# Engineering an antibody Fv against D-alanine--poly(phosphoribitol) ligase subunit 2

The target is D-alanine--poly(phosphoribitol) ligase subunit 2 from Gammaproteobacteria.

Target sequence: MENKIIEIISRVSKKKSEDILNNMSEKELWDSFAHLELILSLEEEFDLMLDPEEIAEMRTPLKVIEVIKDKI

Starting heavy (HC) and light (LC) variable domains, each numbered sequentially: VH: EVQLVESGGGLVQPGGSLRLSCAASGFTLSSYVMHWVRQAPGKGLEWVGWILSSKGMSDYADSVKGRFTISADTSKNTAYLQMNSLRAEDTAVYYCARHDNSMAYWGQGTLVTVSS VL: DIQMTQSPSSLSASVGDRVTITCRASQDISDHLAWYQQKPGKAPKLLIYSADILESGVPSRFSGSGSGTDFTLTISSLQPEDFATYYCQQSSSVPVTFGQGTKVEIK

A model of the two together, with the target as the first chain:
């Protein structure tokens, strides 16, 4: 589950998984539009529907993992 | 093949309204951020707004906020730019673009002329 | 709003020249910068995104560099088809903003 989330973040951010893992609290890994792509990819992968408050919160890899874990 | 075709441009008087269309083919429009970008004759590029219709999300440049509305019709795979209260400074070629890593796919543009 | 300032506004160059165009952001935009090429009567064409990643199908003579506020587009050996106007664009925050453009002309 966490490995798949990191893989999706790597793909949308164009950063290697090791760089993501070294920057789990970084807010600037992806831009506003990659953020929207990330949300769509996560919803599809995990069969989820994320609400606006959850989407706004998911700006770091760590927060993405936390929110997805709470929804499954 | 990804294609975008804008239409609906033309001559309109100040204060008038016009609706532009961006017909998409080769992909599902609602799954992508779609941008509108305009270019006044002889000038640079100006971002107008974006839509992600699958999430009901959109935003606009301050210069058009309250006058322009971006929408989509998923059954027609088409985005729209509704332009109201048009001004001379809205005269431009209007492009739609699909967001991938940035604005990677563009239509050919449609000319809107706002003149008395 | 983040303002993007390109330098120079125009330049004249010969085929084979190395061309450098700069773009400065009014605030830190990390690497959230794209470069576009536009020829008269045509839509813009994406060249580079994320400051230094070459879009698929774009010749390797194009390269981008920079982070934060200062960015550079380089054409290592100018070709006849490269005479165009070039725009930078930030996507760090909305509204999305473009530089004013740099026109590259035949000398």
């Amino acid at each position: 589950m966490e490995n798949k989330i990191i893989e999706i973040i790597s793909r949308v951010s164009k950063k290697k998984s090791e760089d993501i893992l070294n920057n789990m609290s970084e807010k600037e890994l992806w831009d506003s539009f990659a953020h929207l792509e990330l949300i769509l990819s996560l919803e599809e992968e995990f069969d989820l529907m994320l609400d606006p408050e959850e989407i706004a919160e998911m700006r770091t890899p760590l927060k993405v993992i936390e929110v997805i874990k709470d929804k499954i | 093949e990804v294609q975008l075709v804008e239409s609906g441009g033309g001559l309109v008087q100040p204060g008038g309204s016009l609706r532009l269309s961006c017909a998409a083919s080769g992909f599902t429009l609602s799954s992508y951020v779609m941008h509108w970008v305009r270019q006044a004759p002889g000038k640079g590029l100006e971002w107008v707004g974006w839509i992600l219709s699958s999430k009901g999300m959109s935003d606009y440049a301050d210069s058009v906020k309250g006058r322009f509305t971006i929408s989509a019709d998923t059954s027609k795979n088409t985005a729209y730019l509704q332009m109201n209260s048009l001004r001379a400074e809205d005269t431009a070629v209007y492009y739609c673009a699909r967001h991938d890593n940035s604005m990677a796919y563009w239509g050919q543009g449609t000319l809107v002329t706002v003149s008395s | 709003d983040i303002q993007m300032t390109q330098s120079p506004s125009s330049l004249s160059a010969s085929v084979g020249d190395r061309v450098t165009i700069t773009c400065r952001a009014s605030q830190d935009i990390s690497d959230h910068l794209a470069w576009y090429q536009q020829k008269p009567g045509k839509a813009p064409k994406l060249l580079i995104y994320s400051a230094d990643i070459l879009e698929s199908g774009v010749p390797s003579r194009f390269s981008g560099s920079g982070s934060g506020t200062d960015f550079t587009l380089t054409i290592s050996s100018l070709q006849p088809e490269d005479f165009a106007t070039y725009y930078c664009q930030q996507s760090s925050s909305v509204p999305v903003t473009f530089g004013q453009g740099t026109k590259v002309e035949i000398k």

All structures and binding outcomes here are computed predictions, not measurements.

## HC CDR2 and the LC loops

Trial 1 combines HC K55R/LC H32Q, and its predicted affinity falls behind that of the parent, the best design so far. Arginine keeps the salt bridge to target E43 but loses lysine's packing against it. Glutamine trades packing on target W30 for hydrogen bonds to the target backbone. Either loss could be responsible.

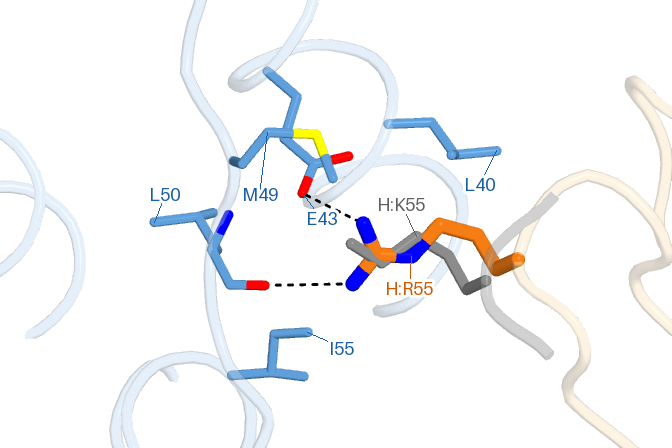
HC K55R near target L40, E43 and L50, with the old side chain gray, the new one orange and target residues blue. In every panel, a dashed line is a polar contact in that particular model; the text follows the consensus of the predictions, so the two can differ.

In trial 2, HC W50Y appears to improve predicted binding. Both rings rest against target F33 and L36, but with tyrosine, LC S91 and S92 gain hydrogen bonds to target S32. The smaller ring may let the target settle closer to LC CDR3. This variant becomes the parent.

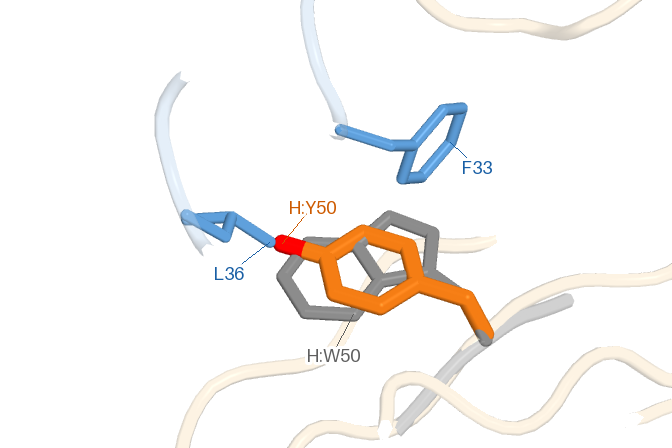
HC W50Y beside target F33 and L36.

When trial 3 introduces LC S92L in CDR3, the modelled complex is about as tight as before. Leucine adds packing on target E28 and backbone hydrogen bonding with target S32. However, LC D28 now lies near target E28, and their like charges may cancel the gain. The parent is unchanged.

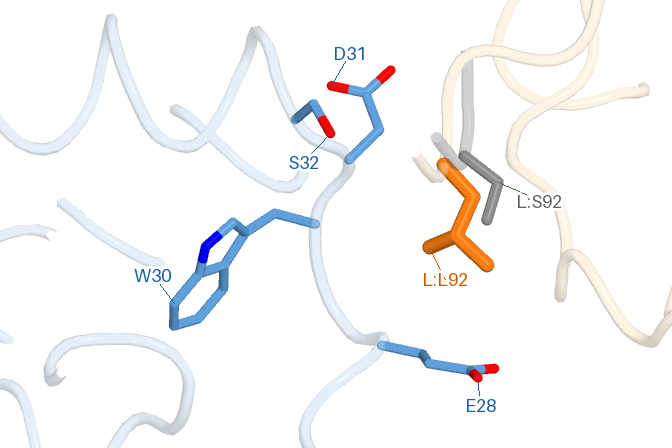
LC S92L among target E28, W30, D31 and S32.

In trial 4, HC L52S yields a binder predicted to grip far less firmly. Leucine covers the helical target residues L36 and L40, whereas serine only grazes L36. Nearby, HC K55 loses its packing on target E43 and its hydrogen bond to the target L50 backbone. This greasy patch probably needs a substantial nonpolar partner.

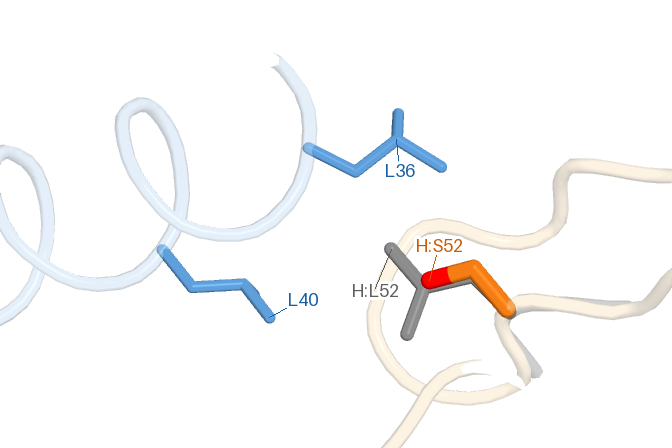
HC L52S opposite target L36 and L40.

## Around target F33

The computed affinity of trial 5, HC Y50W/H99F, comes out behind the parent's. Both positions still contact target F33, and phenylalanine in CDR3 also reaches target A34. Because Y50W undoes the gain of trial 2, the reversion could explain the decline without any harm from H99F.

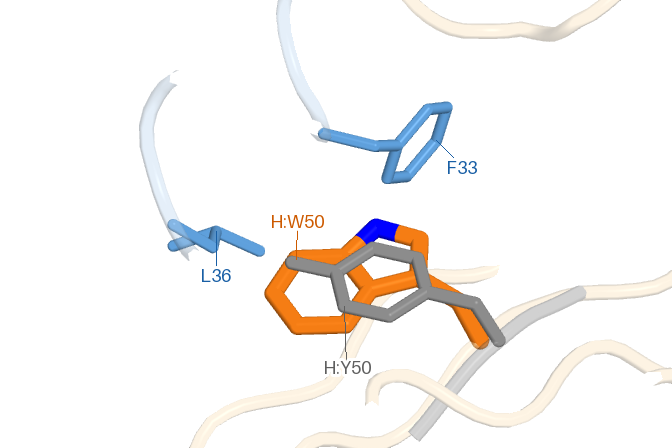
HC Y50W beside target F33 and L36.

Trial 6, HC V33W/L52Y, appears to impair binding severely, and no reliable complex is predicted. In the parent, the CDR1 valine fits against target F33 and L36, and the leucine against L36 and L40. Larger aromatics may overcrowd this surface, though their separate effects are unknown.

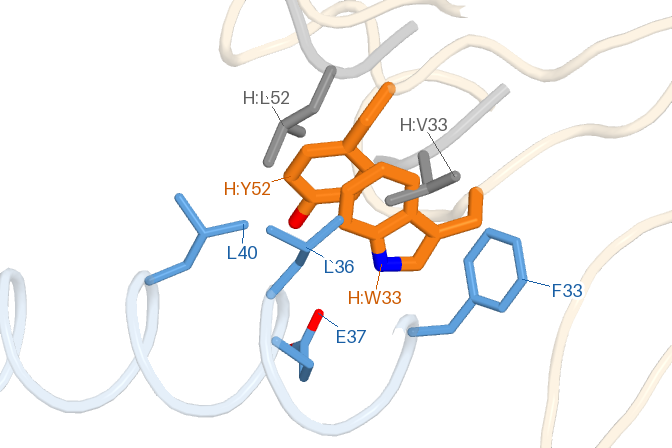
HC V33W/L52Y with target F33, L36, E37 and L40.

With LC S91P in trial 7, the predicted complex is much weaker. Proline preserves packing on target D31 and F33, but serine's hydrogen bond to D31 disappears, as does the backbone bond to target S32. In this parent, those polar losses seem to go uncompensated.

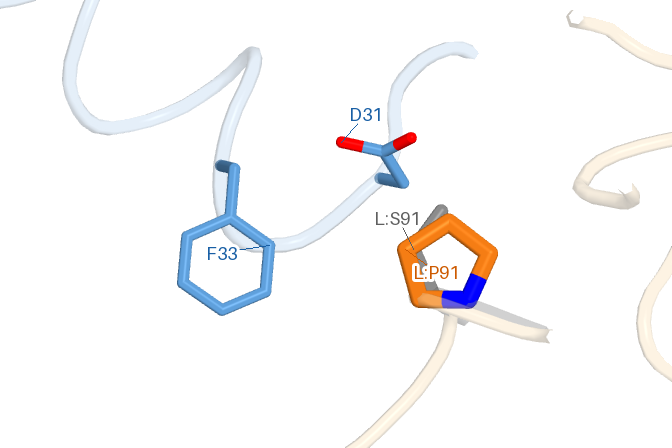
LC S91P next to target D31 and F33.

In trial 8, HC H35M in CDR1 gives a binder expected to hold the target less firmly. Methionine touches target F33 just as histidine does, so the contacts do not explain the decline. A rigid ring may suit this site better than a flexible chain.

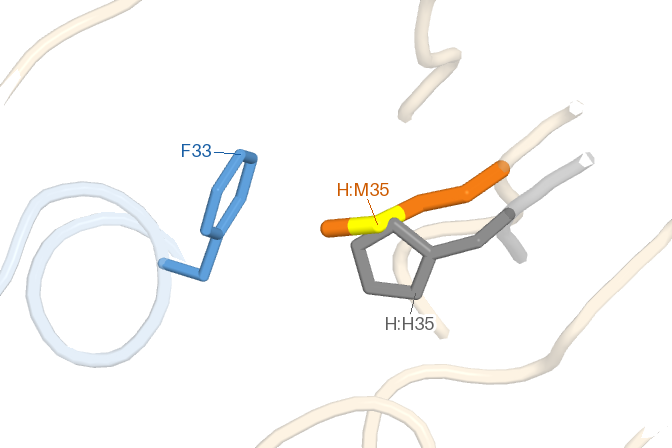
HC H35M against target F33.

## The edge at target K14

Trial 9 pairs HC S54T/LC Y49E, and its modelled affinity lands far behind the parent's. Position 54 remains at the fringe of target L40. The framework glutamate replaces tyrosine's packing on target K14 with a salt bridge, while HC N101 exchanges its hydrogen bond to K14 for other contacts. An exposed charge pair may be poor compensation, although neither edit is tested alone.

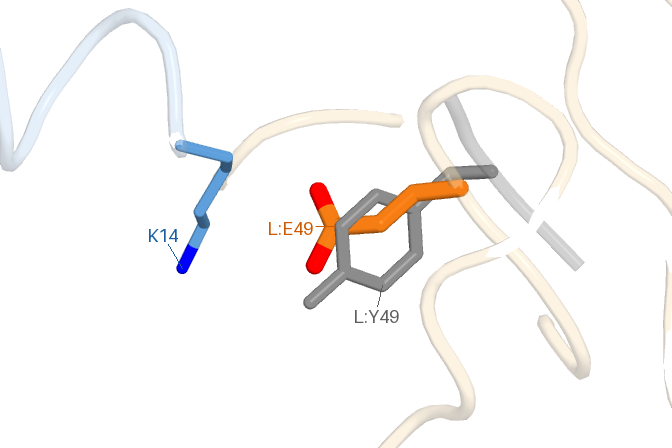
LC Y49E beside target K14.

HC Y50W/N101G, in trial 10, is predicted to impair binding greatly. Tryptophan again contacts target F33 and L36, while glycine cannot make asparagine's hydrogen bond to target K14. The drop exceeds what undoing trial 2 would suggest, so losing that bond, or loosening CDR3, probably adds to the cost.

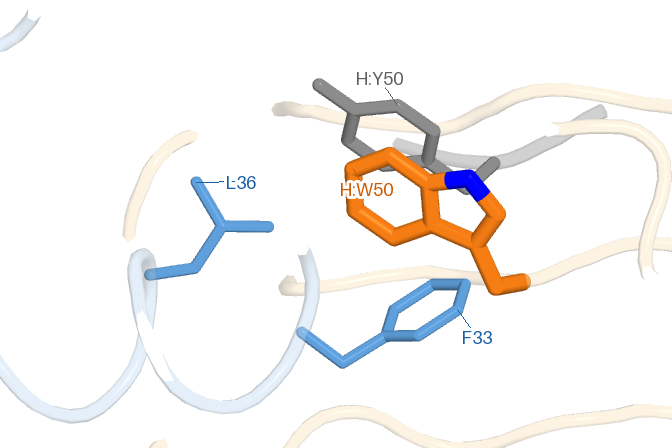
HC Y50W with target F33 and L36.

## The walls around target F33 and L36

When LC V96W is introduced in trial 11, predicted binding is far weaker, with no dependable placement of the target. The parent's compact CDR3 valine lies directly against target F33. Tryptophan probably takes up space that this ring needs.

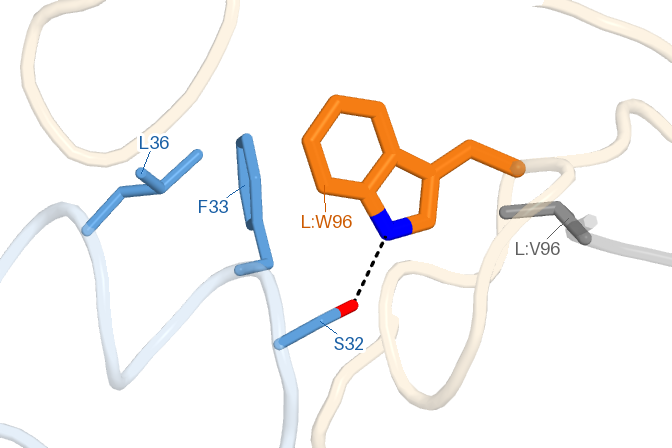
LC V96W near target S32, F33 and L36.

Trial 12, HC Y50L/S54D, yields a much poorer computed grip and no trustworthy arrangement of the complex. It removes the aromatic ring facing target F33 and L36 and adds a negative charge near the nonpolar target L40. Either change might be unfavorable.

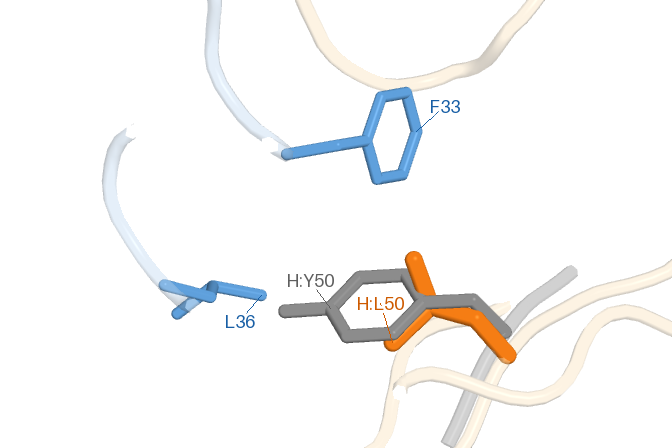
HC Y50L beside target F33 and L36.

For HC V33I/L52Q in trial 13, predicted affinity trails the parent's. Isoleucine still meets target F33 and L36, and glutamine still spans L36 and L40. Yet HC K55 loses the same contacts as in trial 4. This recurrence suggests that HC L52 helps position the lysine, though V33I may contribute.

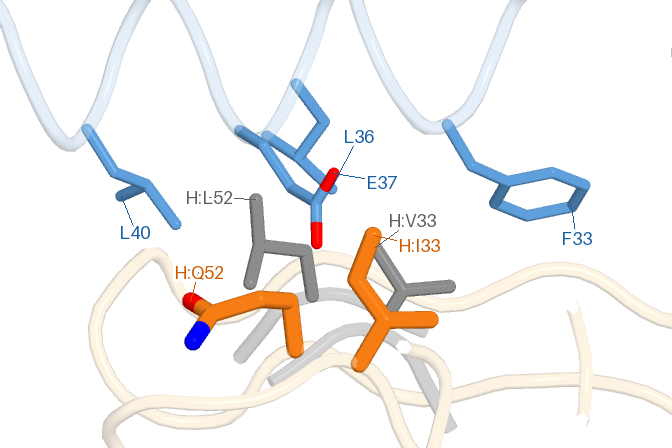
HC V33I/L52Q with target F33, L36, E37 and L40.

In trial 14, HC Y50R/LC S91F appears to damage binding heavily, and modelling finds no convincing complex. Arginine brings charge to the nonpolar target F33 and L36. Phenylalanine puts bulk where serine hydrogen-bonds to target D31 and S32. Both are plausible causes.

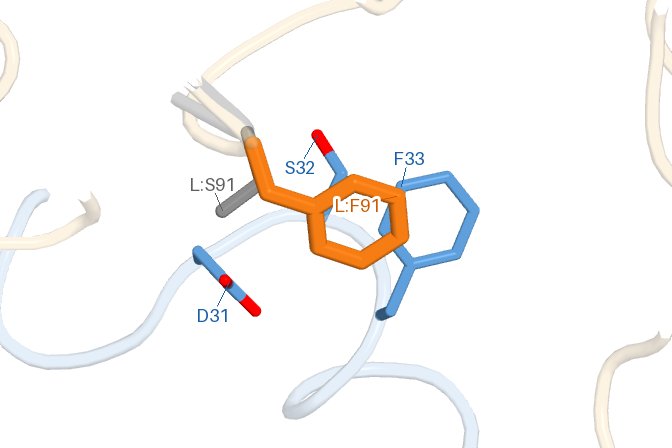
LC S91F, overlaid on the parent's pose, near target D31, S32 and F33.

With HC H35M/LC S91N in trial 15, the modelled complex is weaker. Methionine still touches target F33, and asparagine keeps the hydrogen bond to target D31 but loses the backbone bond to S32. HC V33 gains contacts with target E37, while HC K55 and N101 lose hydrogen bonds. H35M alone already lowers predicted affinity, so the effect of S91N is unclear.

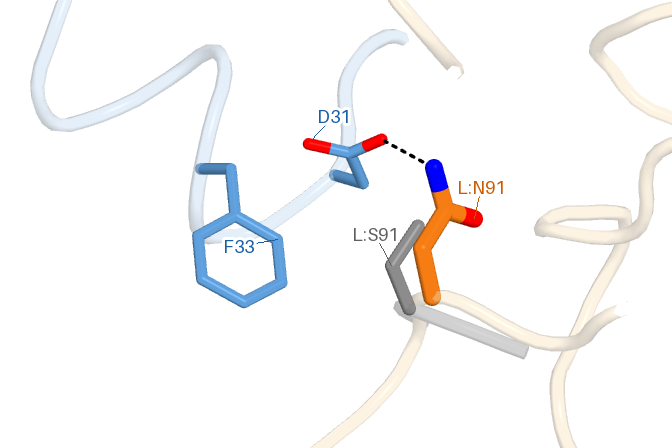
LC S91N next to target D31 and F33.

## The CDR3 loops and the acidic rim

In trial 16, HC H99R/LC S30Q yields a binder predicted to grip more firmly. Arginine keeps histidine's packing on target F33 and adds a salt bridge to target E37, a good match for a long side chain with a charged tip. In LC CDR1, glutamine lies against target E28, which serine scarcely reaches. Either edit may supply the gain, and both pass into the new parent.

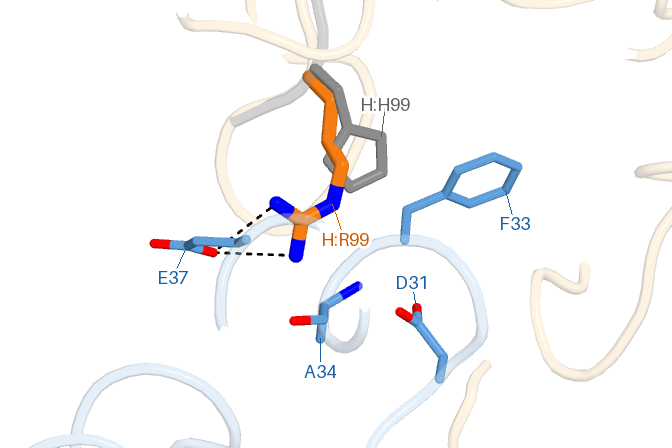
HC H99R among target D31, F33, A34 and E37.

Trial 17 introduces LC S91P/S92L, and its computed affinity comes out ahead. Proline again gives up the hydrogen bond to target D31, but this time the backbone bond to target S32 survives. Leucine packs against target E28 and also bonds to S32 through its backbone. HC R99 now reaches target A34 and LC Q30 hydrogen-bonds to target E26, although LC H32 loses its packing on target D31.

Both edits are kept, even though neither helped alone in trials 3 and 7. Leucine may hold the loop in a shape that accommodates proline, or the edits from trial 16 may provide the necessary setting.

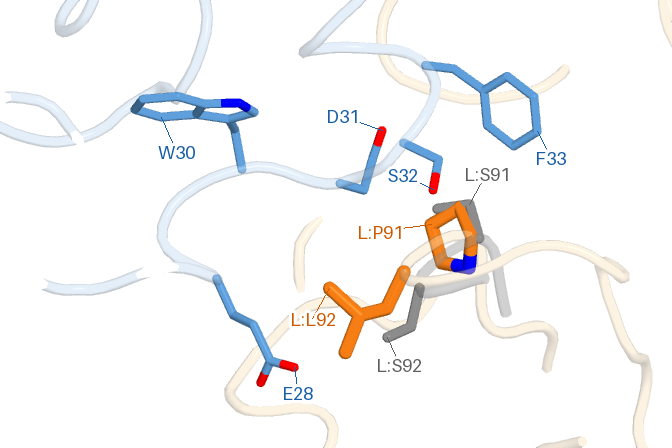
LC S91P/S92L with target E28, W30, D31, S32 and F33.

## The resulting interface

The best design carries HC W50Y/H99R and LC S30Q/S91P/S92L. Its complex is modelled with confidence, and it is predicted to bind far better than the starting Fv.

Final sequence: VH: EVQLVESGGGLVQPGGSLRLSCAASGFTLSSYVMHWVRQAPGKGLEWVGYILSSKGMSDYADSVKGRFTISADTSKNTAYLQMNSLRAEDTAVYYCARRDNSMAYWGQGTLVTVSS VL: DIQMTQSPSSLSASVGDRVTITCRASQDIQDHLAWYQQKPGKAPKLLIYSADILESGVPSRFSGSGSGTDFTLTISSLQPEDFATYYCQQPLSVPVTFGQGTKVEIK

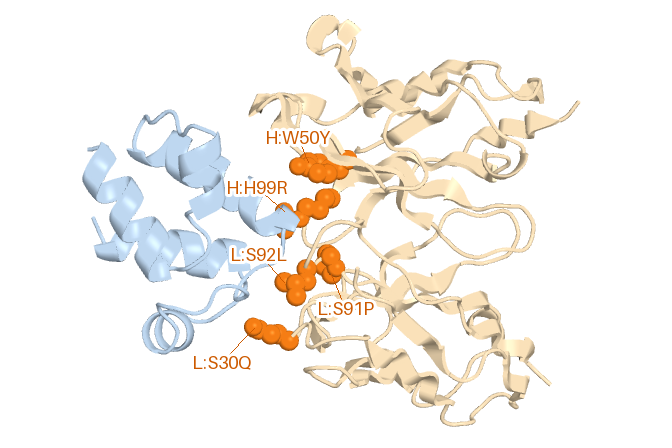
The final complex, with the target pale blue, the binder pale orange and side chains that differ from the start as orange spheres.

The predictions favor a snug enclosure for target F33 and the adjoining L36 and L40. That means tyrosine at HC 50, histidine at HC 35, leucine at HC 52, and compact valines at HC 33 and LC 96. Variants with tryptophan at either valine site, or a polar residue at HC 52, fare poorly.

Around this core, the favored design pairs long, basic side chains with the target's acids: HC R99 with E37 and HC K55 with E43. Target K14 is met by a hydrogen bond from HC N101 and the ring of LC Y49, and target K15 by LC D31. On the LC side, the models favor backbone hydrogen bonding to target S32, with proline at 91 only in the company of L92, Q30 and HC R99, the latter LC residues both reaching target E28. They argue against crowding target F33, uncovering target L36 and L40, or giving up established packing merely to add a polar contact.